Interviewer: The target is a bacterial GIY-YIG nuclease family protein: MDSFFIYIIQSQTTGRFYIGQTNNVYQRVVRHNQGGCTATRNKGPWILCAVRAFNSRAEAMAEERALKAKKSSHFLRWYIQQFPPPASLFP

The starting nanobody, numbered sequentially along its chain, is: EVQLVESGGGLVQPGGSLTLSCAASGFTFRDYYMAWYRQAPGKKRELVAYIIGDGVTIYMKSVKGRFTISRDNAKNSVYLQMNSLRAEDTAVYYCAAIRGALLPDYWGQGTLVTVSS

Co-folded model of the target and the binder:
Amino acid sequence: MDSFFIYIIQSQTTGRFYIGQTNNVYQRVVRHNQGGCTATRNKGPWILCAVRAFNSRAEAMAEERALKAKKSSHFLRWYIQQFPPPASLFP
Amino acid sequence: EVQLVESGGGLVQPGGSLTLSCAASGFTFRDYYMAWYRQAPGKKRELVAYIIGDGVTIYMKSVKGRFTISRDNAKNSVYLQMNSLRAEDTAVYYCAAIRGALLPDYWGQGTLVTVSS
Repeated sequence: MDSFFIYIIQSQTTGRFYIGQTNNVYQRVVRHNQGGCTATRNKGPWILCAVRAFNSRAEAMAEERALKAKKSSHFLRWYIQQFPPPASLFP
Repeated sequence: EVQLVESGGGLVQPGGSLTLSCAASGFTFRDYYMAWYRQAPGKKRELVAYIIGDGVTIYMKSVKGRFTISRDNAKNSVYLQMNSLRAEDTAVYYCAAIRGALLPDYWGQGTLVTVSS
């Protein structure tokens, strides 16, 4: 079964949230913090706040679009509490 | 140079409460997110909770609703309030500091929490 993940990270310097999709959350968060992604470059450190798994790419993409459309940090703070990152992502 | 010093561990009865503290020195505290990990006997060390500089808190499922993480940037300290303690919460609890990867940069030495009748 393929896994599709939505993740949310927050800038510790600006407080802004970034929402992304990946099949490897660990590597993607590392890349954000190493300046490998234009949208998040120079705004680090970026802190992983949420991870949500989906059984299909279509469901993950729809959720990603819906979350980005909210443009509400209050809603995202609530959403983060519903989908904490799995413990297995942490050493 | 860098130090994370945990305190507040001890023996407590099931259903009881305990507050852990971690005092940090030797680095710019507000630039790091702070975490509590724990390691139960015979188990892998696991993340419990973490907190970032603007007060956003994240809890693993096993402790959500029972544990509260907080930080005081003026005192370079992070805290873990543990309520409704259970036998499975018995572990050595570690403070950790992380600057941007998921892997902690610094670890404390740990404080033992024992939940037993």

Designer: Every structure and outcome here is computed, not measured.

Interviewer: The first trial pairs D31S with I58M. The binder's D31, in CDR1, grazes target Q12, while I58, in CDR2, rests against target C49, I80 and P84. What is the expected outcome?

Designer: Probably diminished binding. The variant has no reliable pose, and neither mutation can be singled out.

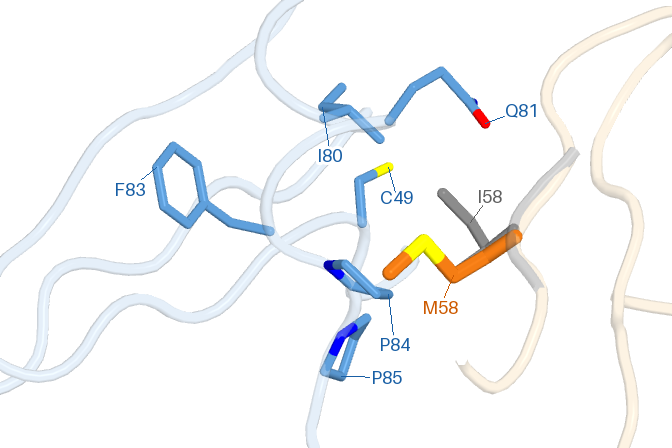
I58M overlaid on the earlier pose near target C49, I80 and P84, with the old side chain gray, the new one orange and target residues blue. Only one of the repeated predictions is pictured each time, with dashes for its possible hydrogen bonds; the text follows the consensus of the predictions, so the two can differ.

Interviewer: L103N replaces a CDR3 leucine lying against target P91. Is this predicted to be a stronger binder?

Designer: No, a weaker one. Its placement is uncertain, so contacts offer no explanation.

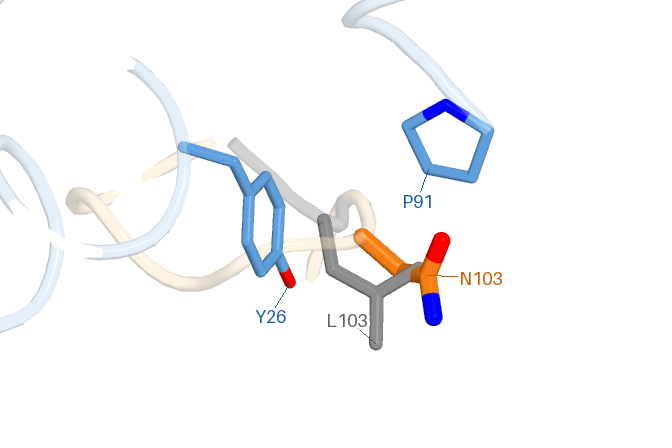
L103N overlaid on the earlier pose, beside target Y26 and P91.

Interviewer: L103I changes that same leucine, together with R99V, where the CDR3 arginine brushes target P45. Is this variant expected to bind less well than the start?

Designer: Yes, less well. Both new side chains branch near the backbone and might strain the loop, but there is no dependable pose to check.

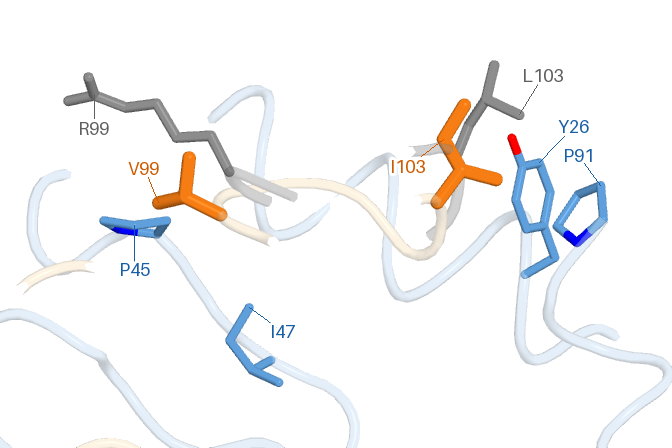
L103I and R99V with target Y26, P45, I47 and P91.

Interviewer: CDR2's Y59 lightly touches target Q81 and P84, and CDR3's P104 sits on target P91. After Y59L and P104S, is the binder predicted to attach better?

Designer: No, less well, with no clear pose. Losing proline may loosen CDR3, though either mutation could be responsible.

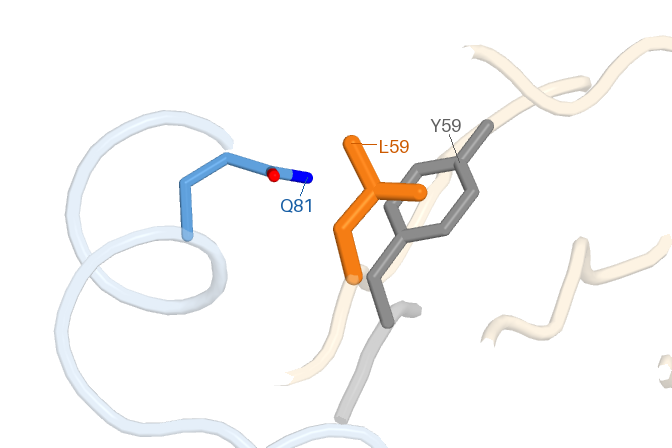
Y59L beside target Q81.

Interviewer: Y32S shrinks a CDR1 residue whose backbone hydrogen-bonds to target Q12. What is the prediction?

Designer: Probably diminished binding, so the start remains the working design. No trustworthy pose emerges. Serine could make the same backbone bond, which suggests the ring matters, perhaps by supporting the loop.

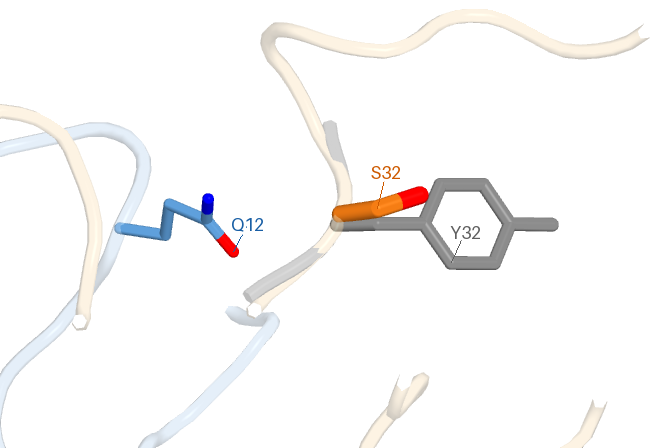
Y32S overlaid on the earlier pose, beside target Q12.

Interviewer: I52L alters a CDR2 residue packed against target I47. Is the modelled binding stronger?

Designer: Yes, far stronger, and this becomes the working design. L52 keeps target I47 and reaches Q10 and Q12, while the binder's G53 backbone gains a hydrogen bond to Q12. Moving the branch point outward probably lets the loop fit more closely.

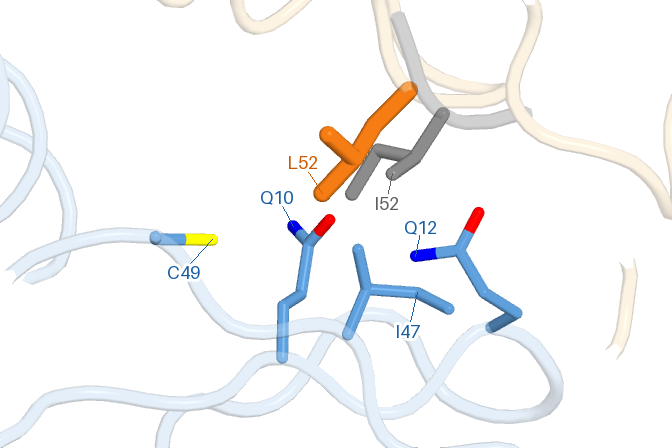
I52L among target Q10, Q12, I47 and C49.

Interviewer: L103F puts a ring where leucine meets target P91. Is it predicted to bind less well than the working design?

Designer: No, about as well, and it is not kept. F103 contacts target Y26 as well as P91, but binder G53 loses its bond to Q12 and binder L102 leaves target L48. The gains and losses may cancel.

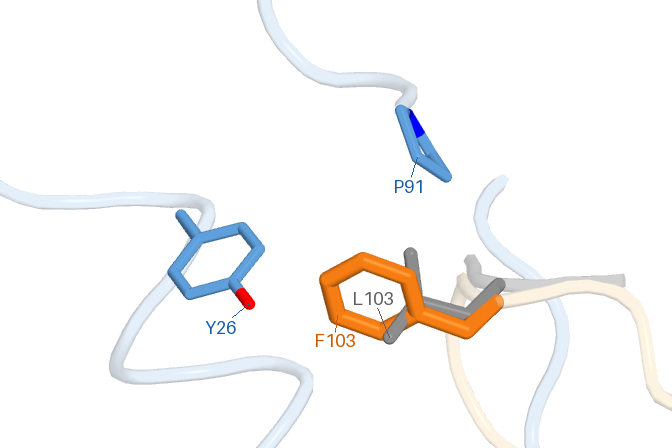
L103F beside target Y26 and P91.

Interviewer: CDR1's Y33 lies on target I47, which L52 also touches along with Q10 and Q12. With Y33W and L52F, is attachment expected to improve?

Designer: No, it is predicted to be far poorer, and the binder cannot be placed reliably. Two enlarged side chains may crowd the area around I47.

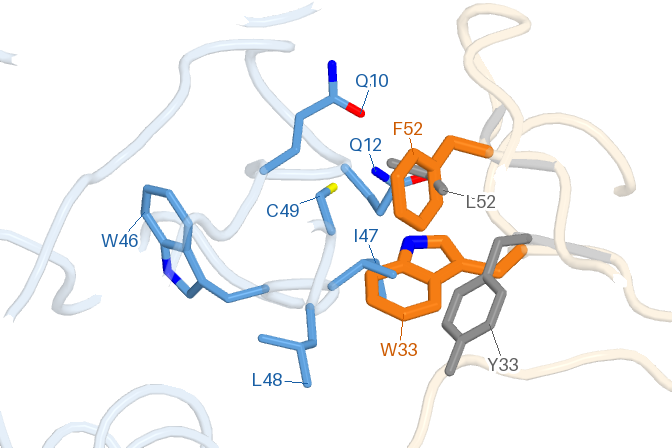
L52F and Y33W overlaid on the earlier pose, near target Q10, Q12 and I47.

Interviewer: Now V56I comes with L103N. CDR2's V56 skims target Q10 and R77, and L103 rests on target P91. What outcome is expected?

Designer: Probably improved binding, and both are carried forward. I56 packs against target F17 and R77, while N103 keeps P91 and hydrogen-bonds to target Y26. Isoleucine's extra carbon may fill a gap. L103N fared worse alone, but in a different background, so the credit cannot be divided.

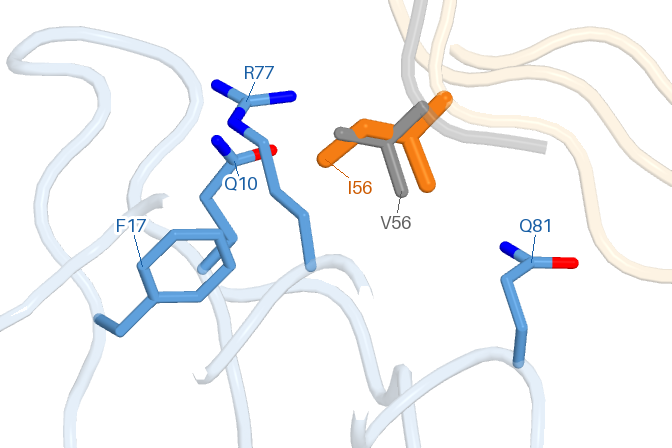
V56I near target Q10, F17, R77 and Q81.

Interviewer: Y33L removes the ring lying on target I47, and R99S shortens an arginine grazing target Q12, P45 and I47. Is that a stronger binder in the prediction?

Designer: No, a far weaker one. L33 still meets I47, S99 still brushes P45 and I47, and binder L102 even gains target L89. The contacts do not explain so large a drop.

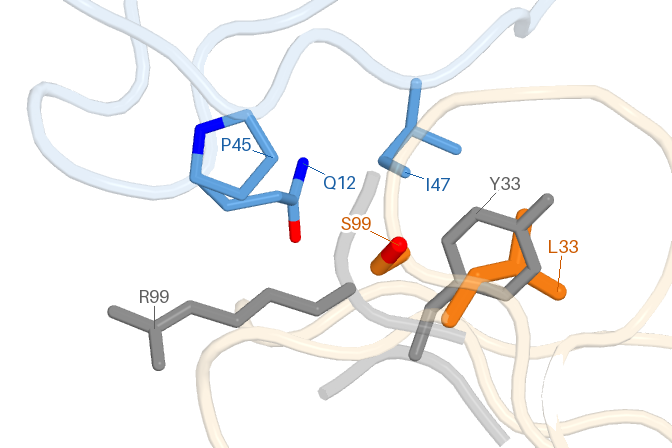
R99S and Y33L with target Q12, P45 and I47.

Interviewer: G100P replaces a CDR3 glycine in light contact with target N33, P45, W46 and I47. Is it expected to bind less well?

Designer: Yes, much less well. P100 retains only a faint touch on N33. The loop may need a backbone shape, or a close approach, that glycine permits.

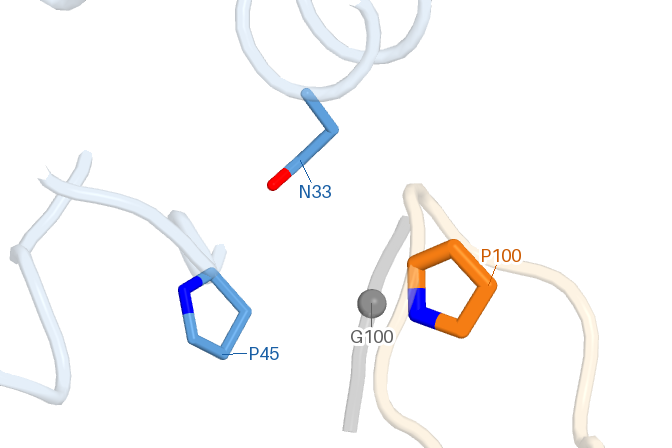
G100P beside target N33 and P45.

Interviewer: CDR2's Y50 hydrogen-bonds to the backbone of target L48 and leans on target F90. After Y50F, is the binder predicted to attach better?

Designer: No, far less well, with no convincing pose. Only the hydroxyl is removed, so its bond to L48 is probably an anchor.

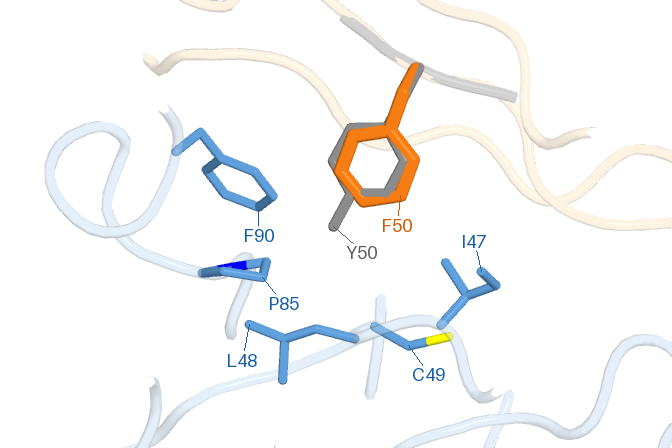
Y50F overlaid on the earlier pose, near target L48 and F90.

Interviewer: Y33L returns, this time with G100S. The tyrosine sits on target I47, and the glycine skims target N33 and P45 through I47. What is the expected result?

Designer: Probably greatly diminished binding. L33 keeps I47, but S100 makes no lasting contact, and binder I58 loses target C49. This fits a need for glycine, although Y33L appears in another large loss and could contribute.

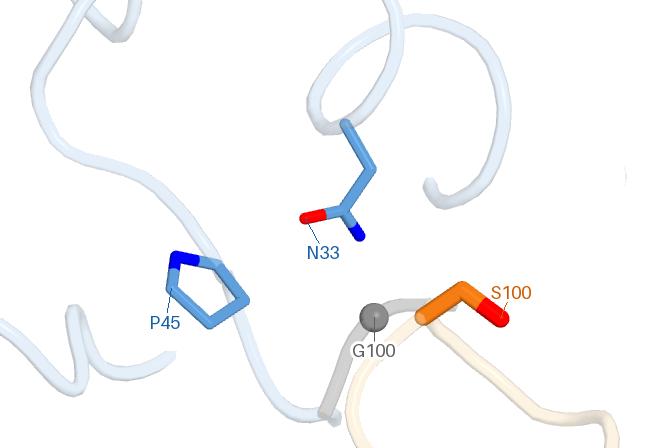
G100S beside target N33 and P45.

Interviewer: A101G removes a methyl group from a CDR3 residue that just reaches target V30 and N33. Is the variant predicted to be stronger?

Designer: Yes, stronger, and it becomes the working design. G101 forms a backbone-to-backbone hydrogen bond with target W46, although binder N103 stops packing against target P91. Glycine's freedom probably lets the main chain turn toward the target strand.

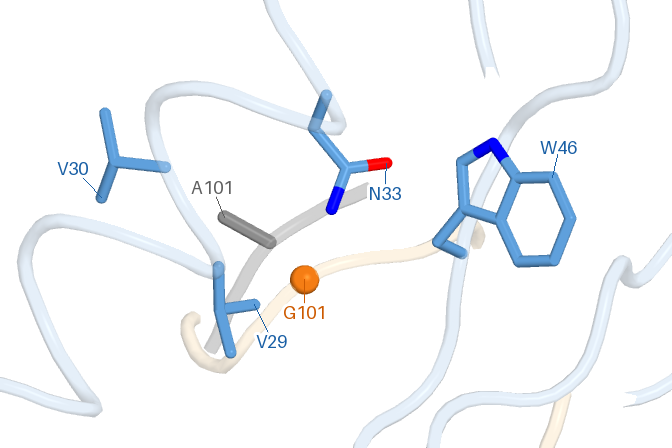
A101G among target V29, V30, N33 and W46.

Interviewer: I56Y enlarges the CDR2 residue nestled against target F17 and R77. Is it modelled to bind less well?

Designer: Yes, far less well. Y56 hydrogen-bonds to target Q81 and the R77 backbone, and packs against R77 and I80. Binder Y37 also gains target F90, and binder N103 bonds to target Y26. But the F17 packing goes, and binder I58 loses I80. The added bonds apparently cannot replace a snug nonpolar fit.

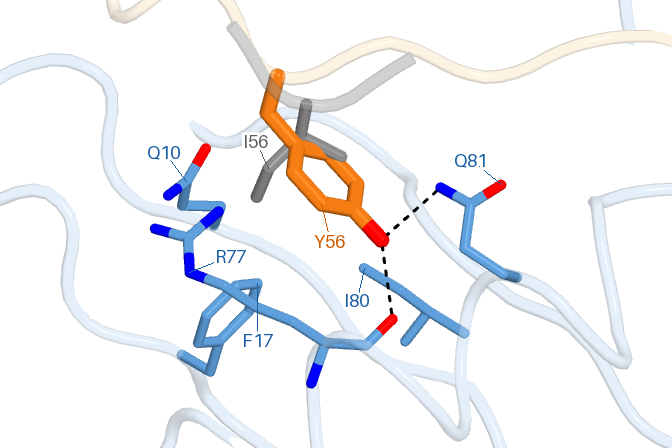
I56Y near target F17, R77, I80 and Q81.

Interviewer: The binder's I58 spans target C49, I80 and P84. After I58L, is better attachment expected?

Designer: No, it is predicted to attach much less well. L58 holds only C49, although binder R99 gains a backbone bond to target Q12. Isoleucine's shape seems necessary to cover this patch, consistent with the earlier trial containing methionine.

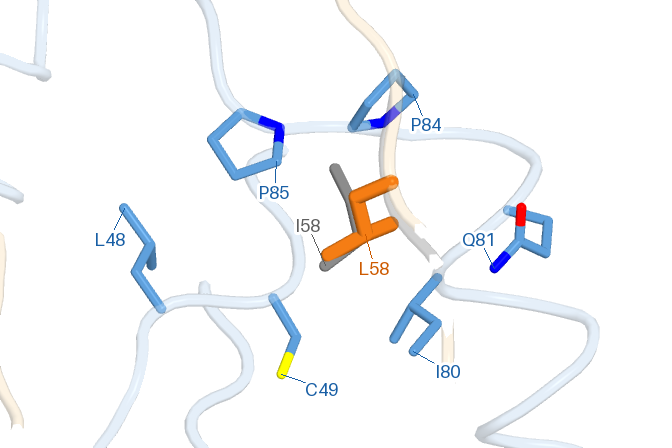
I58L among target C49, I80 and P84.

Interviewer: D54N neutralizes a CDR2 aspartate that hydrogen-bonds to target Q10 and forms a salt bridge with target R77. What is the predicted effect?

Designer: Probably a large loss of binding. The binder adopts a different pose, with N54 against target Y26. Since the two side chains are similar in size, the charge likely helps set the binder's orientation.

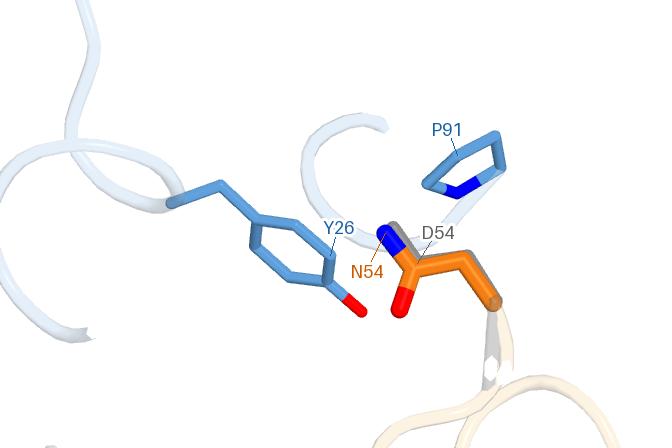
D54N with target Y26 and P91, the earlier binder overlaid on the variant's pose.

Interviewer: Y32T changes the CDR1 tyrosine, which now only grazes target Q12. Is this computed to be a stronger binder?

Designer: No, far weaker. T32 has no stable target contact, and binder R99 loses target P45, while binder N103 regains target P91. As with serine here, removing the ring may deprive the nearby loops of support.

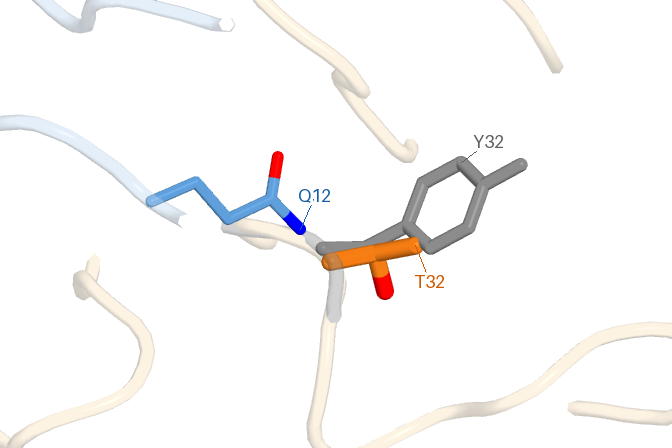
Y32T beside target Q12.

Interviewer: R30I replaces a CDR1 arginine that has no persistent contact with the target. Is it expected to bind less well?

Designer: No, about as well, so the working design stands. I30 only brushes target Q12, and binder N103 gains a hydrogen bond to target Y26. Position 30 is probably too peripheral to matter much.

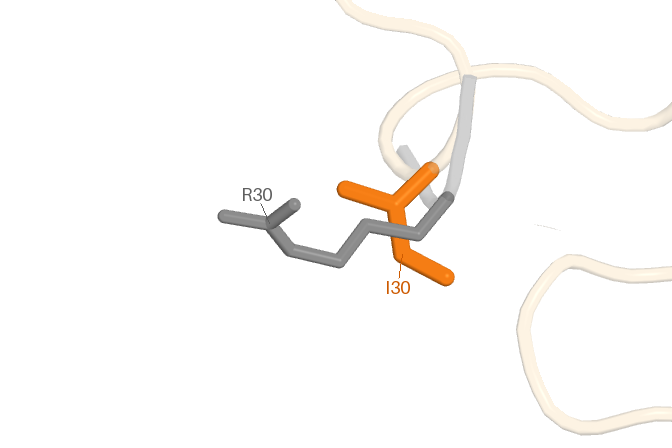
R30I, with no target residue close enough to draw.

Interviewer: Which design is best overall?

Designer: The one carrying I52L, V56I, A101G and L103N. It is predicted to bind far better than the start, with a confidently modelled interface. Its sequence is: EVQLVESGGGLVQPGGSLTLSCAASGFTFRDYYMAWYRQAPGKKRELVAYILGDGITIYMKSVKGRFTISRDNAKNSVYLQMNSLRAEDTAVYYCAAIRGGLNPDYWGQGTLVTVSS

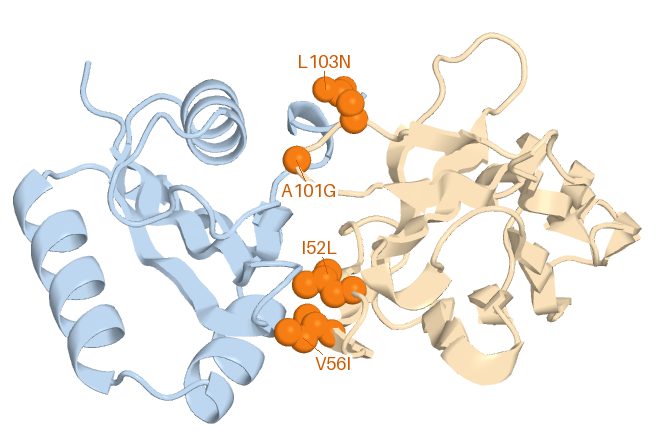
The whole final complex, with the target pale blue, the binder pale orange and side chains that differ from the start as orange spheres.

Interviewer: What does this target want from a binder?

Designer: The predictions favor a closely fitted CDR2 with two polar anchors: the Y50 hydroxyl on the target's L48 backbone, and a negative charge at 54 facing target R77 and Q10. Around them, aliphatic shape matters. Leucine suits 52, against target Q10 and I47. Isoleucine suits 58, across target C49, I80 and P84, and apparently 56, against target F17 and R77.

In CDR3, they favor glycines at 100 and 101, with the backbone of 101 bonding to target W46. Binder L102 covers target Y26, V29, L48 and F90, and binder P104 meets target P91, while the preference at 103 seems to depend on context. The framework's L47, M60 and K64 extend the interface to target F90, A87 and Q81, respectively.

They also favor keeping the binder's Y32, despite its slight contact, and probably Y33, which changes only alongside other mutations. The things to avoid are removing either polar anchor, replacing G100, and putting a bulky ring at 56 or possibly 52. On this surface, added contacts do not ensure better predicted binding when they displace packing that already fits.